The target was the bacterial phosphocarrier protein HPr.

Target sequence: MVTRTVKVKNKNGIHLRLAGELVKAASMFSSEIMISKDSQEVNAKSILGVASLGAEYGAELVIKADGEDEEEAVSYLVKMIDSGFAEVKDE

Starting binder sequence: SIDEDIELYADAFKEMSPEELEQFEKILEKLMEESGDDDLDEEEERFFEELIEKIRQERAKKKS

In silico complex, binder last:
């Protein structure tokens, strides 16, 4: 199991379109992935879960992955969030 | 794309319970309140409108 912490860089937080992209990314990995904010833990592959976190600008998120690709999963999601979802804008 | 994101949510709504749909609709309402008389990115406005319509359609199906 791998755990990393990352802060939300987007001024408007992780709004619905970014939440959708996060879920798509998490779904690429076979590991179980959980995201926590302030004691609320949700499945990173659940759009309702991710959207309900209410991750605002500057929120600290804890990302946990447990599985065959756990290192890759955490590394990818941390980069995505830390960059402010920069790569998603091109899609 | 925005169209692909709309379909992702529409498919997810089909799998949600009535309680989950209600929670998600509340999340959308909150987001729209915060965006009140805002700038209007036409794509974003269409995105929210489509999602609300799809949630309401799915909730209506599960209520009957």

All structures and binding effects described here were computed, and none was measured.

## Mutant 1: E44D

E44D shortened an acidic side chain in the binder's third helix. The starting design could not be placed reliably on HPr, so Glu44 had no defined contacts. The mutant scored about level with the starting design, which remained the template, meaning the best design so far. Its placement was also uncertain: removing a methylene group while keeping the charge was not enough to establish an interface.

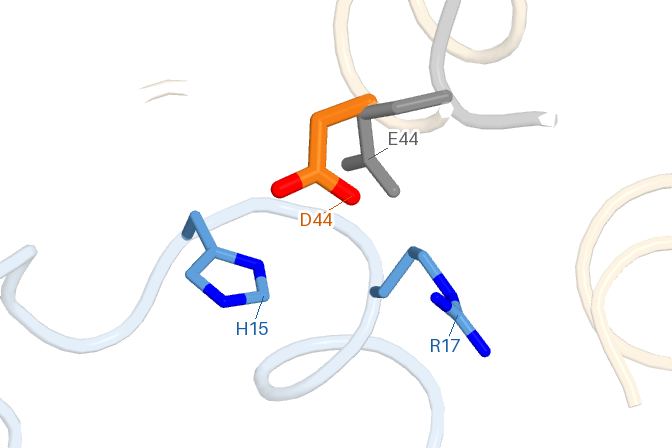
E44D near target His15 and Arg17, with the old side chain in gray, the new one in orange and target residues in blue. These views use one predicted model apiece and draw its polar contacts as dashes; the text follows the consensus of the predictions, so the two can differ.

## Mutant 2: L8F

L8F put an aromatic ring in the binder's first helix, where Leu8 likewise had no assignable partners. Predicted affinity increased sharply, and the mutant became the template. The binder now adopted a well-defined position, with Phe8 packed against target Gly20, Lys24 and Ile47. Glycine has no side chain and leaves a shallow hollow on a helix surface. The broad phenyl ring probably covered this hollow better than leucine could, while reaching the nonpolar parts of the lysine and isoleucine on either side.

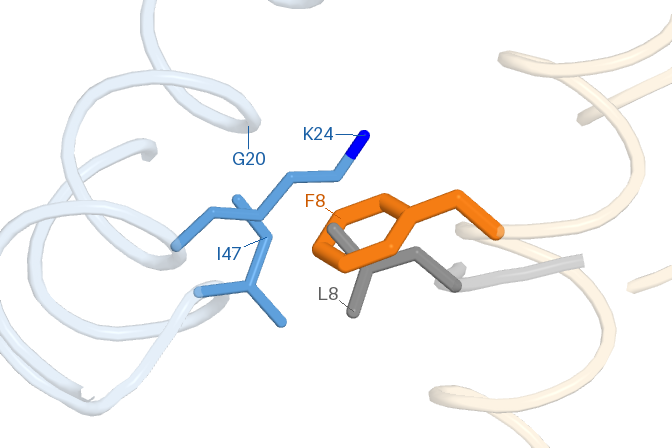
L8F with target Gly20, Lys24 and Ile47.

## Mutant 3: Y9W, M16W

Y9W and M16W introduced tryptophans into the binder's first helix and the following loop. Tyr9 had packed against target Leu16 and Ile47 and formed a hydrogen bond to the Leu16 backbone, while Met16 had only grazed target Ile47 and Leu48. The mutant scored far below the template and was discarded. It had no dependable binding position. Tryptophan is bulkier than tyrosine and lacks its hydroxyl, so it may have fitted poorly beside Leu16, although crowding from the tryptophan in the loop could also have contributed.

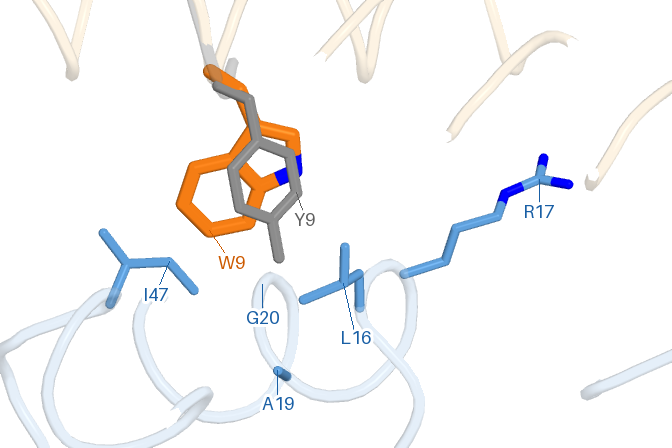
Y9W, superimposed on the template complex, with target Leu16, Arg17, Ala19, Gly20 and Ile47.

## Mutant 4: F8L, F24I

F8L restored the original leucine, and F24I replaced a phenylalanine in the binder's second helix. Phe8 had covered target Gly20, Lys24 and Ile47, and Phe24 had rested on target Ile47, Leu48 and Ala51. Predicted affinity decreased greatly, and neither mutation was kept. The complex again became indeterminate. Because the earlier designs with Leu8 had also lacked a defined interface, the reversion could account for the result, leaving the effect of Ile24 unknown.

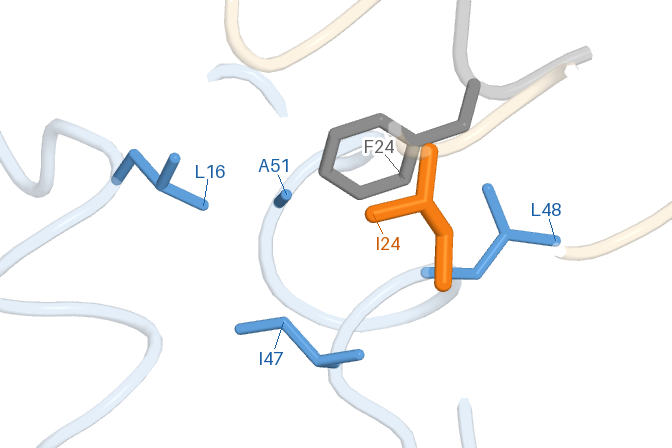
F24I with target Leu16, Ile47, Leu48 and Ala51.

## Mutant 5: F8M, L31I

F8M exchanged the ring over target Gly20, Lys24 and Ile47 for a flexible chain. L31I altered a second-helix residue that had packed on target Leu16. This pair scored well below the template, which was retained. No reliable arrangement of the two proteins emerged. Methionine is hydrophobic but offers no rigid, flat face, so the result was consistent with a need for shape as well as hydrophobicity at position 8. Isoleucine's branching near the backbone may have added to the loss.

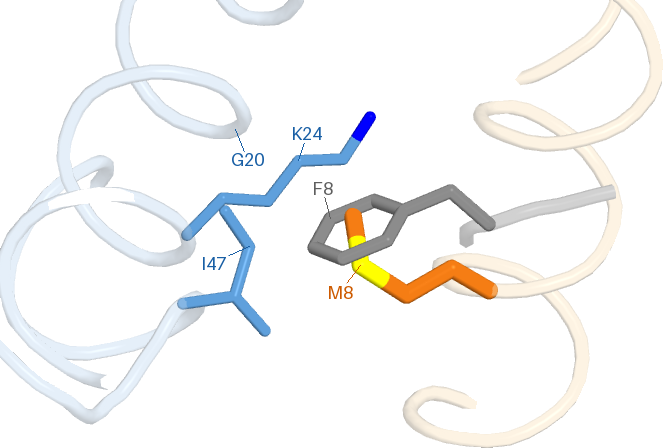
F8M with target Gly20, Lys24 and Ile47.

## Mutant 6: Y9H, Q23I, K26P

Y9H was combined with two second-helix mutations, Q23I and K26P. Tyr9 had supplied the hydrogen bond to the backbone of target Leu16 and packed on Leu16 and Ile47. Gln23 had lain against target Leu48, and Lys26 had made no persistent contact. Predicted affinity decreased, and the mutations were dropped. The binder's position was no longer clear. Histidine may have been too short to reproduce the tyrosine's interactions, and proline, which cannot donate a backbone hydrogen bond, may have distorted the helix. The effects of the three mutations could not be separated.

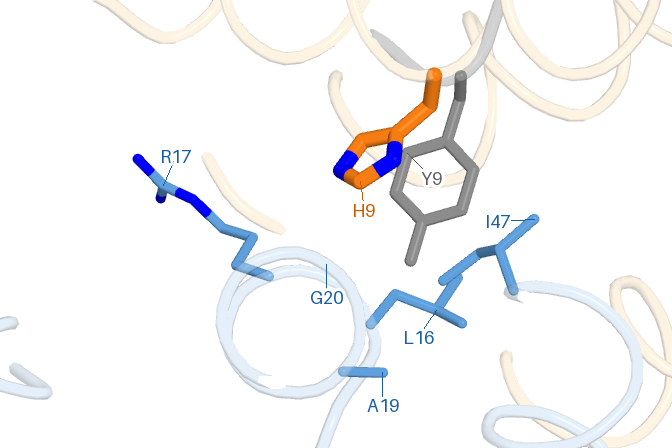
Y9H, overlaid on the template complex, with target Leu16, Arg17, Ala19, Gly20 and Ile47.

## Mutant 7: F8H, Q23R, L31V

F8H, Q23R and L31V each changed an interface residue. Phe8 had contacted target Gly20, Lys24 and Ile47, Gln23 had contacted target Leu48, and Leu31 had contacted target Leu16. The mutant scored far below the template and was not carried forward. Its interface could not be modelled with confidence. Histidine is aromatic but smaller and more polar than phenylalanine, and probably covered the Gly20 surface less well. A new charge beside Leu48 and a shorter side chain beside Leu16 were other possible causes.

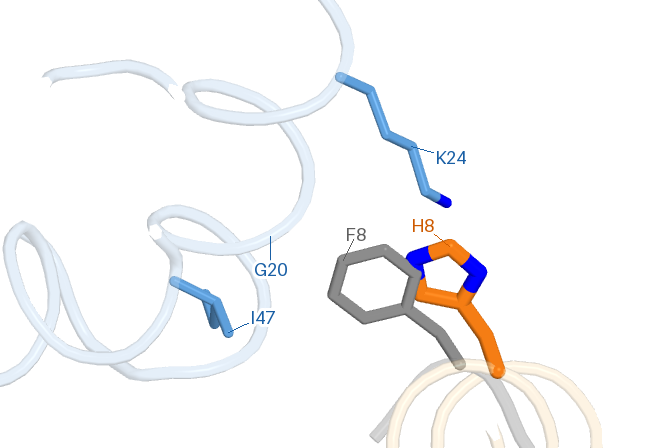
F8H, superimposed on the template complex, with target Gly20, Lys24 and Ile47.

## Mutant 8: D38A

D38A removed a negative charge from the loop between the binder's second and third helices, where Asp38 had no stable contact with HPr. Predicted affinity was essentially unchanged, and the template stayed as it was. Ala38 also made no lasting contact, which suggested that this side chain lay too far from the target to matter much.

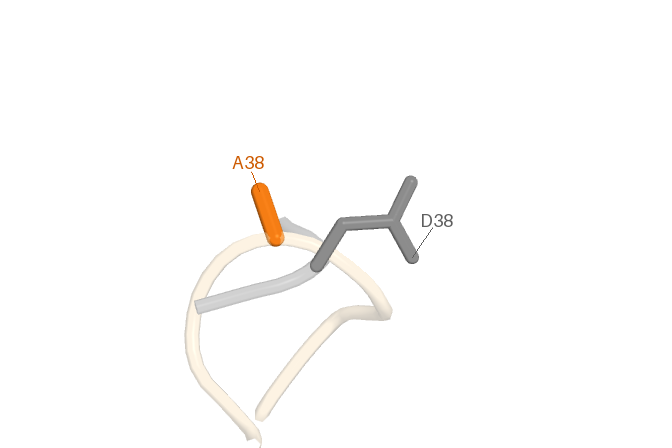
D38A, with no target residue near enough to be shown.

## Mutant 9: F24V, F47M

F24V and F47M removed aromatic rings from the binder's second and third helices. Phe24 had packed on target Ile47, Leu48 and Ala51, and Phe47 on target Leu16 and Arg17. A large decrease in predicted affinity followed, and both phenylalanines were retained. The mutant did not settle into a defined complex. Valine may have been too short to reach the hydrophobic patch, and methionine may have covered Leu16 and Arg17 less well than a ring. Either mutation could also have loosened the packing between the binder's own helices.

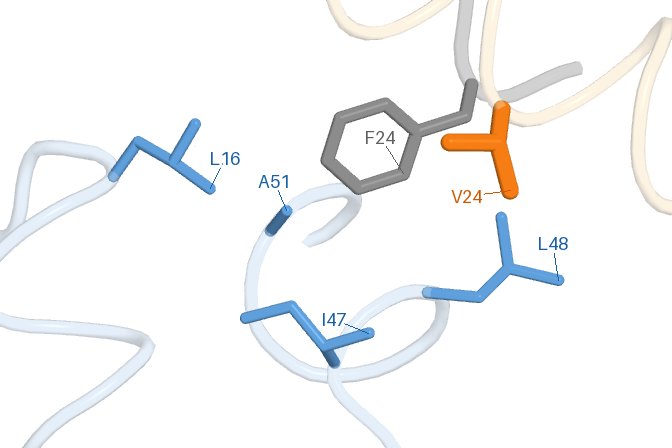
F24V with target Leu16, Ile47, Leu48 and Ala51.

## Mutant 10: I2V, L31H, E53R

I2V, L31H and E53R changed one residue in each binder helix. Ile2 had packed on target Arg17 and Leu31 on target Leu16, whereas Glu53 had no consistent partner on HPr. The mutant scored above the template and replaced it.

Val2 and His31 kept the contacts of their predecessors, and Arg53 remained outside the interface. Elsewhere, binder Glu43 gained a salt bridge to target Arg17, and binder Phe24 lost contact with target Ile47. The new ion pair may have contributed to the gain, but no single mutation could be credited.

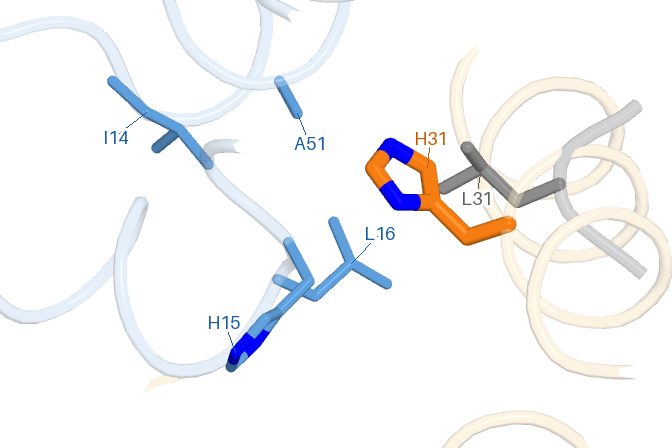
L31H with target Ile14, His15, Leu16 and Ala51.

## Mutant 11: E44L

E44L substituted a hydrophobic residue for a third-helix glutamate that, in the current template, formed a salt bridge with target Arg17. Predicted affinity decreased, so Glu44 was kept. Leu44 made no sustained contact with the target. The mutation had thus removed a charge pair without adding packing, the likely reason for the decrease. The earlier E44D had preserved the charge, but its neutral result came from a binder with no defined interface and offered little comparison.

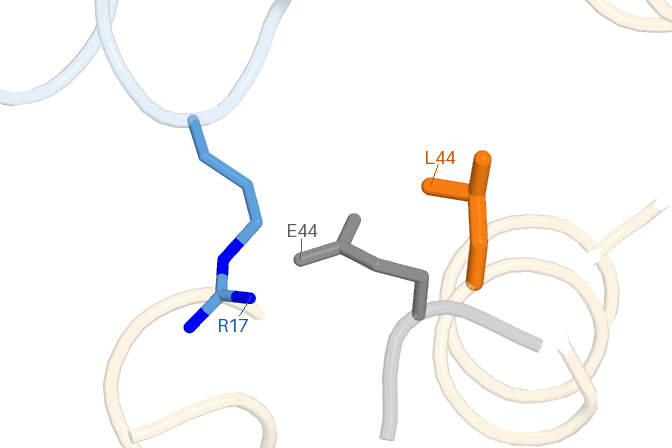
E44L with target Arg17.

## Mutant 12: Y9N, Q23K, F24M

Y9N was introduced together with Q23K and F24M. Tyr9 had retained its backbone hydrogen bond to target Leu16 and its packing on Leu16 and Ile47. Gln23 had only brushed target Leu48, and Phe24 had rested on target Leu48 and Ala51. The combination scored far below the template and was set aside. The predicted complex lost its definition. Asparagine can form hydrogen bonds but has neither the reach nor the nonpolar surface of tyrosine, making Y9N a plausible cause, though the other two mutations could not be excluded.

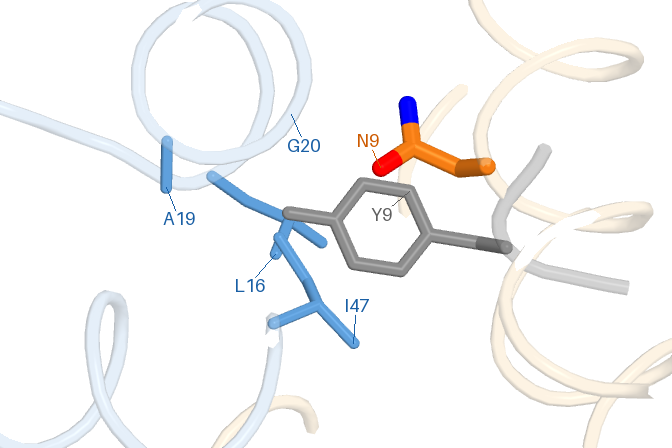
Y9N with target Leu16, Ala19, Gly20 and Ile47.

## Mutant 13: F24M, I27V

F24M was paired with I27V, one turn further along the second helix. Phe24 had contacted target Leu48 and Ala51, and Ile27 had contacted target Ala51 and Ser52. Predicted affinity increased, and both mutations entered the template.

Met24 touched only Leu48, while Val27 kept the isoleucine's partners. Binder His31 gained a hydrogen bond to the backbone of target Ala51, binder Met16 now packed on target Leu48, and binder Phe48 reached target Leu16. The slimmer side chains may together have let the binder settle more closely against HPr. Methionine's acceptance here also pointed to Y9N or Q23K as the more likely liability in mutant 12.

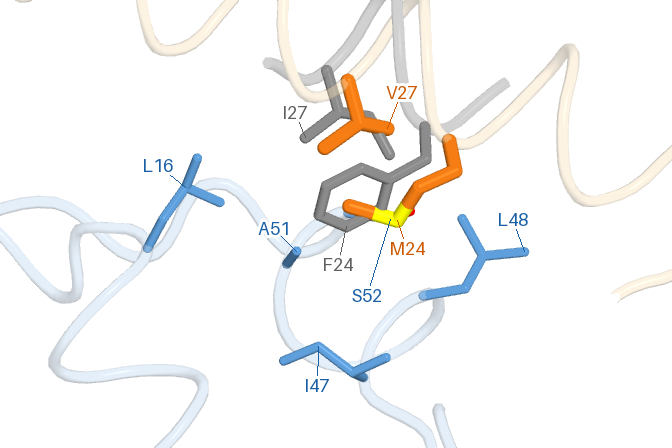
I27V and F24M with target Leu16, Ile47, Leu48, Ala51 and Ser52.

## Mutant 14: D5N, M24K, L28D

D5N neutralized a first-helix charge, while M24K and L28D added charges to the second helix. Asp5 had packed on target Arg17 and formed salt bridges with Arg17 and Lys24, although it also lay near the like-charged target Glu21. Met24 had packed on target Leu48, and Leu28 had lightly touched target Leu16. The mutant scored far below the template, and none of its mutations was kept. It could not be positioned reliably. Losing the salt bridges and placing charges beside target leucines were both probably unfavorable, and any relief of repulsion from Glu21 did not compensate.

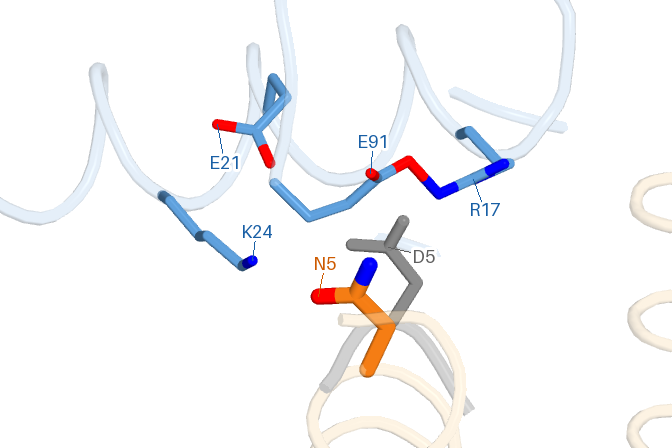
D5N, overlaid on the template complex, with target Arg17, Glu21, Lys24 and Glu91.

## Mutant 15: E34K, S35A

E34K and S35A changed neighboring residues at the end of the binder's second helix, neither of which had maintained contact with HPr. Predicted affinity increased, and this mutant became the template. Lys34 made marginal contact with target Gly54, Ala35 made no steady contact, and binder Met16 no longer packed on target Leu48. These contacts did not explain the gain. One possibility was a more stable helix, since alanine favors helices more than serine does and a positive charge suits a helix's C-terminal end.

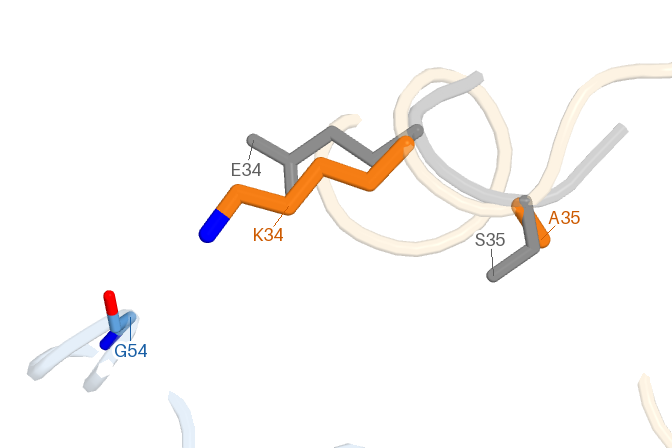
E34K and S35A with target Gly54.

## Mutant 16: Y9N, E44T

Y9N was combined with E44T. Tyr9 still packed on target Leu16 and Ile47 and bonded to the Leu16 backbone, but Glu44 no longer had a steady target contact in this template. Predicted affinity decreased steeply, and the template was left unchanged. No well-defined complex remained. Loss of the tyrosine was the likelier cause, as every mutant that replaced Tyr9 had scored below its template. That position was never changed alone, however, and threonine may also have weakened the third helix.

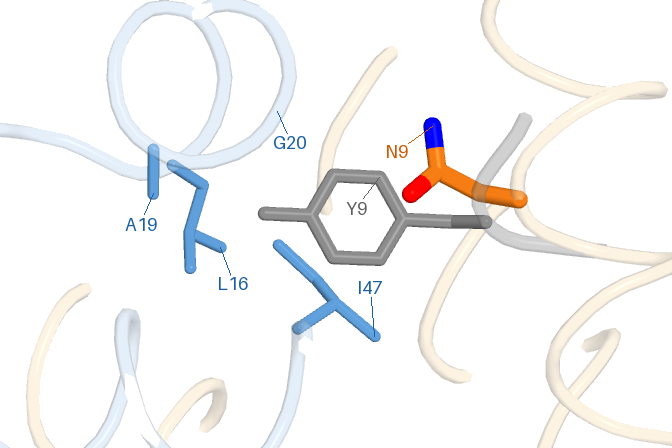
Y9N, superimposed on the template complex, with target Leu16, Ala19, Gly20 and Ile47.

## Final design and interface preferences

The best design was mutant 15, which carried I2V, L8F, F24M, I27V, L31H, E34K, S35A and E53R. It scored far above the starting design and had a confidently predicted interface.

Final binder sequence: SVDEDIEFYADAFKEMSPEELEQMEKVLEKHMEKAGDDDLDEEEERFFEELIRKIRQERAKKKS

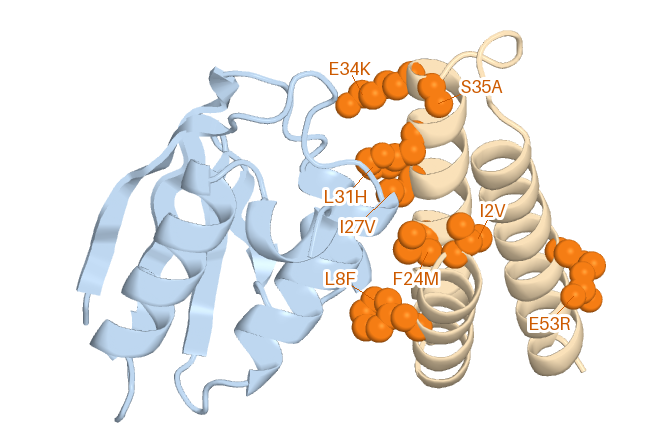
The final complex, with HPr in pale blue, the binder in pale orange and side chains that differ from the starting design as orange spheres.

The predictions favored two aromatic anchors in the binder's first helix. Phenylalanine at position 8, the only mutation shown to help on its own, covered target Gly20, Val23, Lys24 and Ile47 in the final model. Tyrosine at position 9 combined packing on target Leu16 and Ile47 with a backbone hydrogen bond.

Along the second helix, they favored moderately sized nonpolar residues, with Met24 against target Leu48 and Val27 against target Ala51 and Ser52, although these two were introduced together. Binder Glu20 and Gln23 also packed on Leu48. His31 packed on target His15 and Leu16 and bonded to the Ala51 backbone.

Around target Arg17, the models favored acidic partners supported by nonpolar packing. Binder Asp5 and Glu43 supplied the final salt bridges, while Val2 and Phe47 lay against the arginine and Phe47 also covered target Leu16.

The predictions argued against replacing Phe8 with an aliphatic or polar residue, substituting Tyr9, or removing an acid paired with Arg17. They also disfavored designs with new charges facing target Leu16 or Leu48, valine or isoleucine at position 24, or proline within the second helix, though that evidence came only from combined mutations.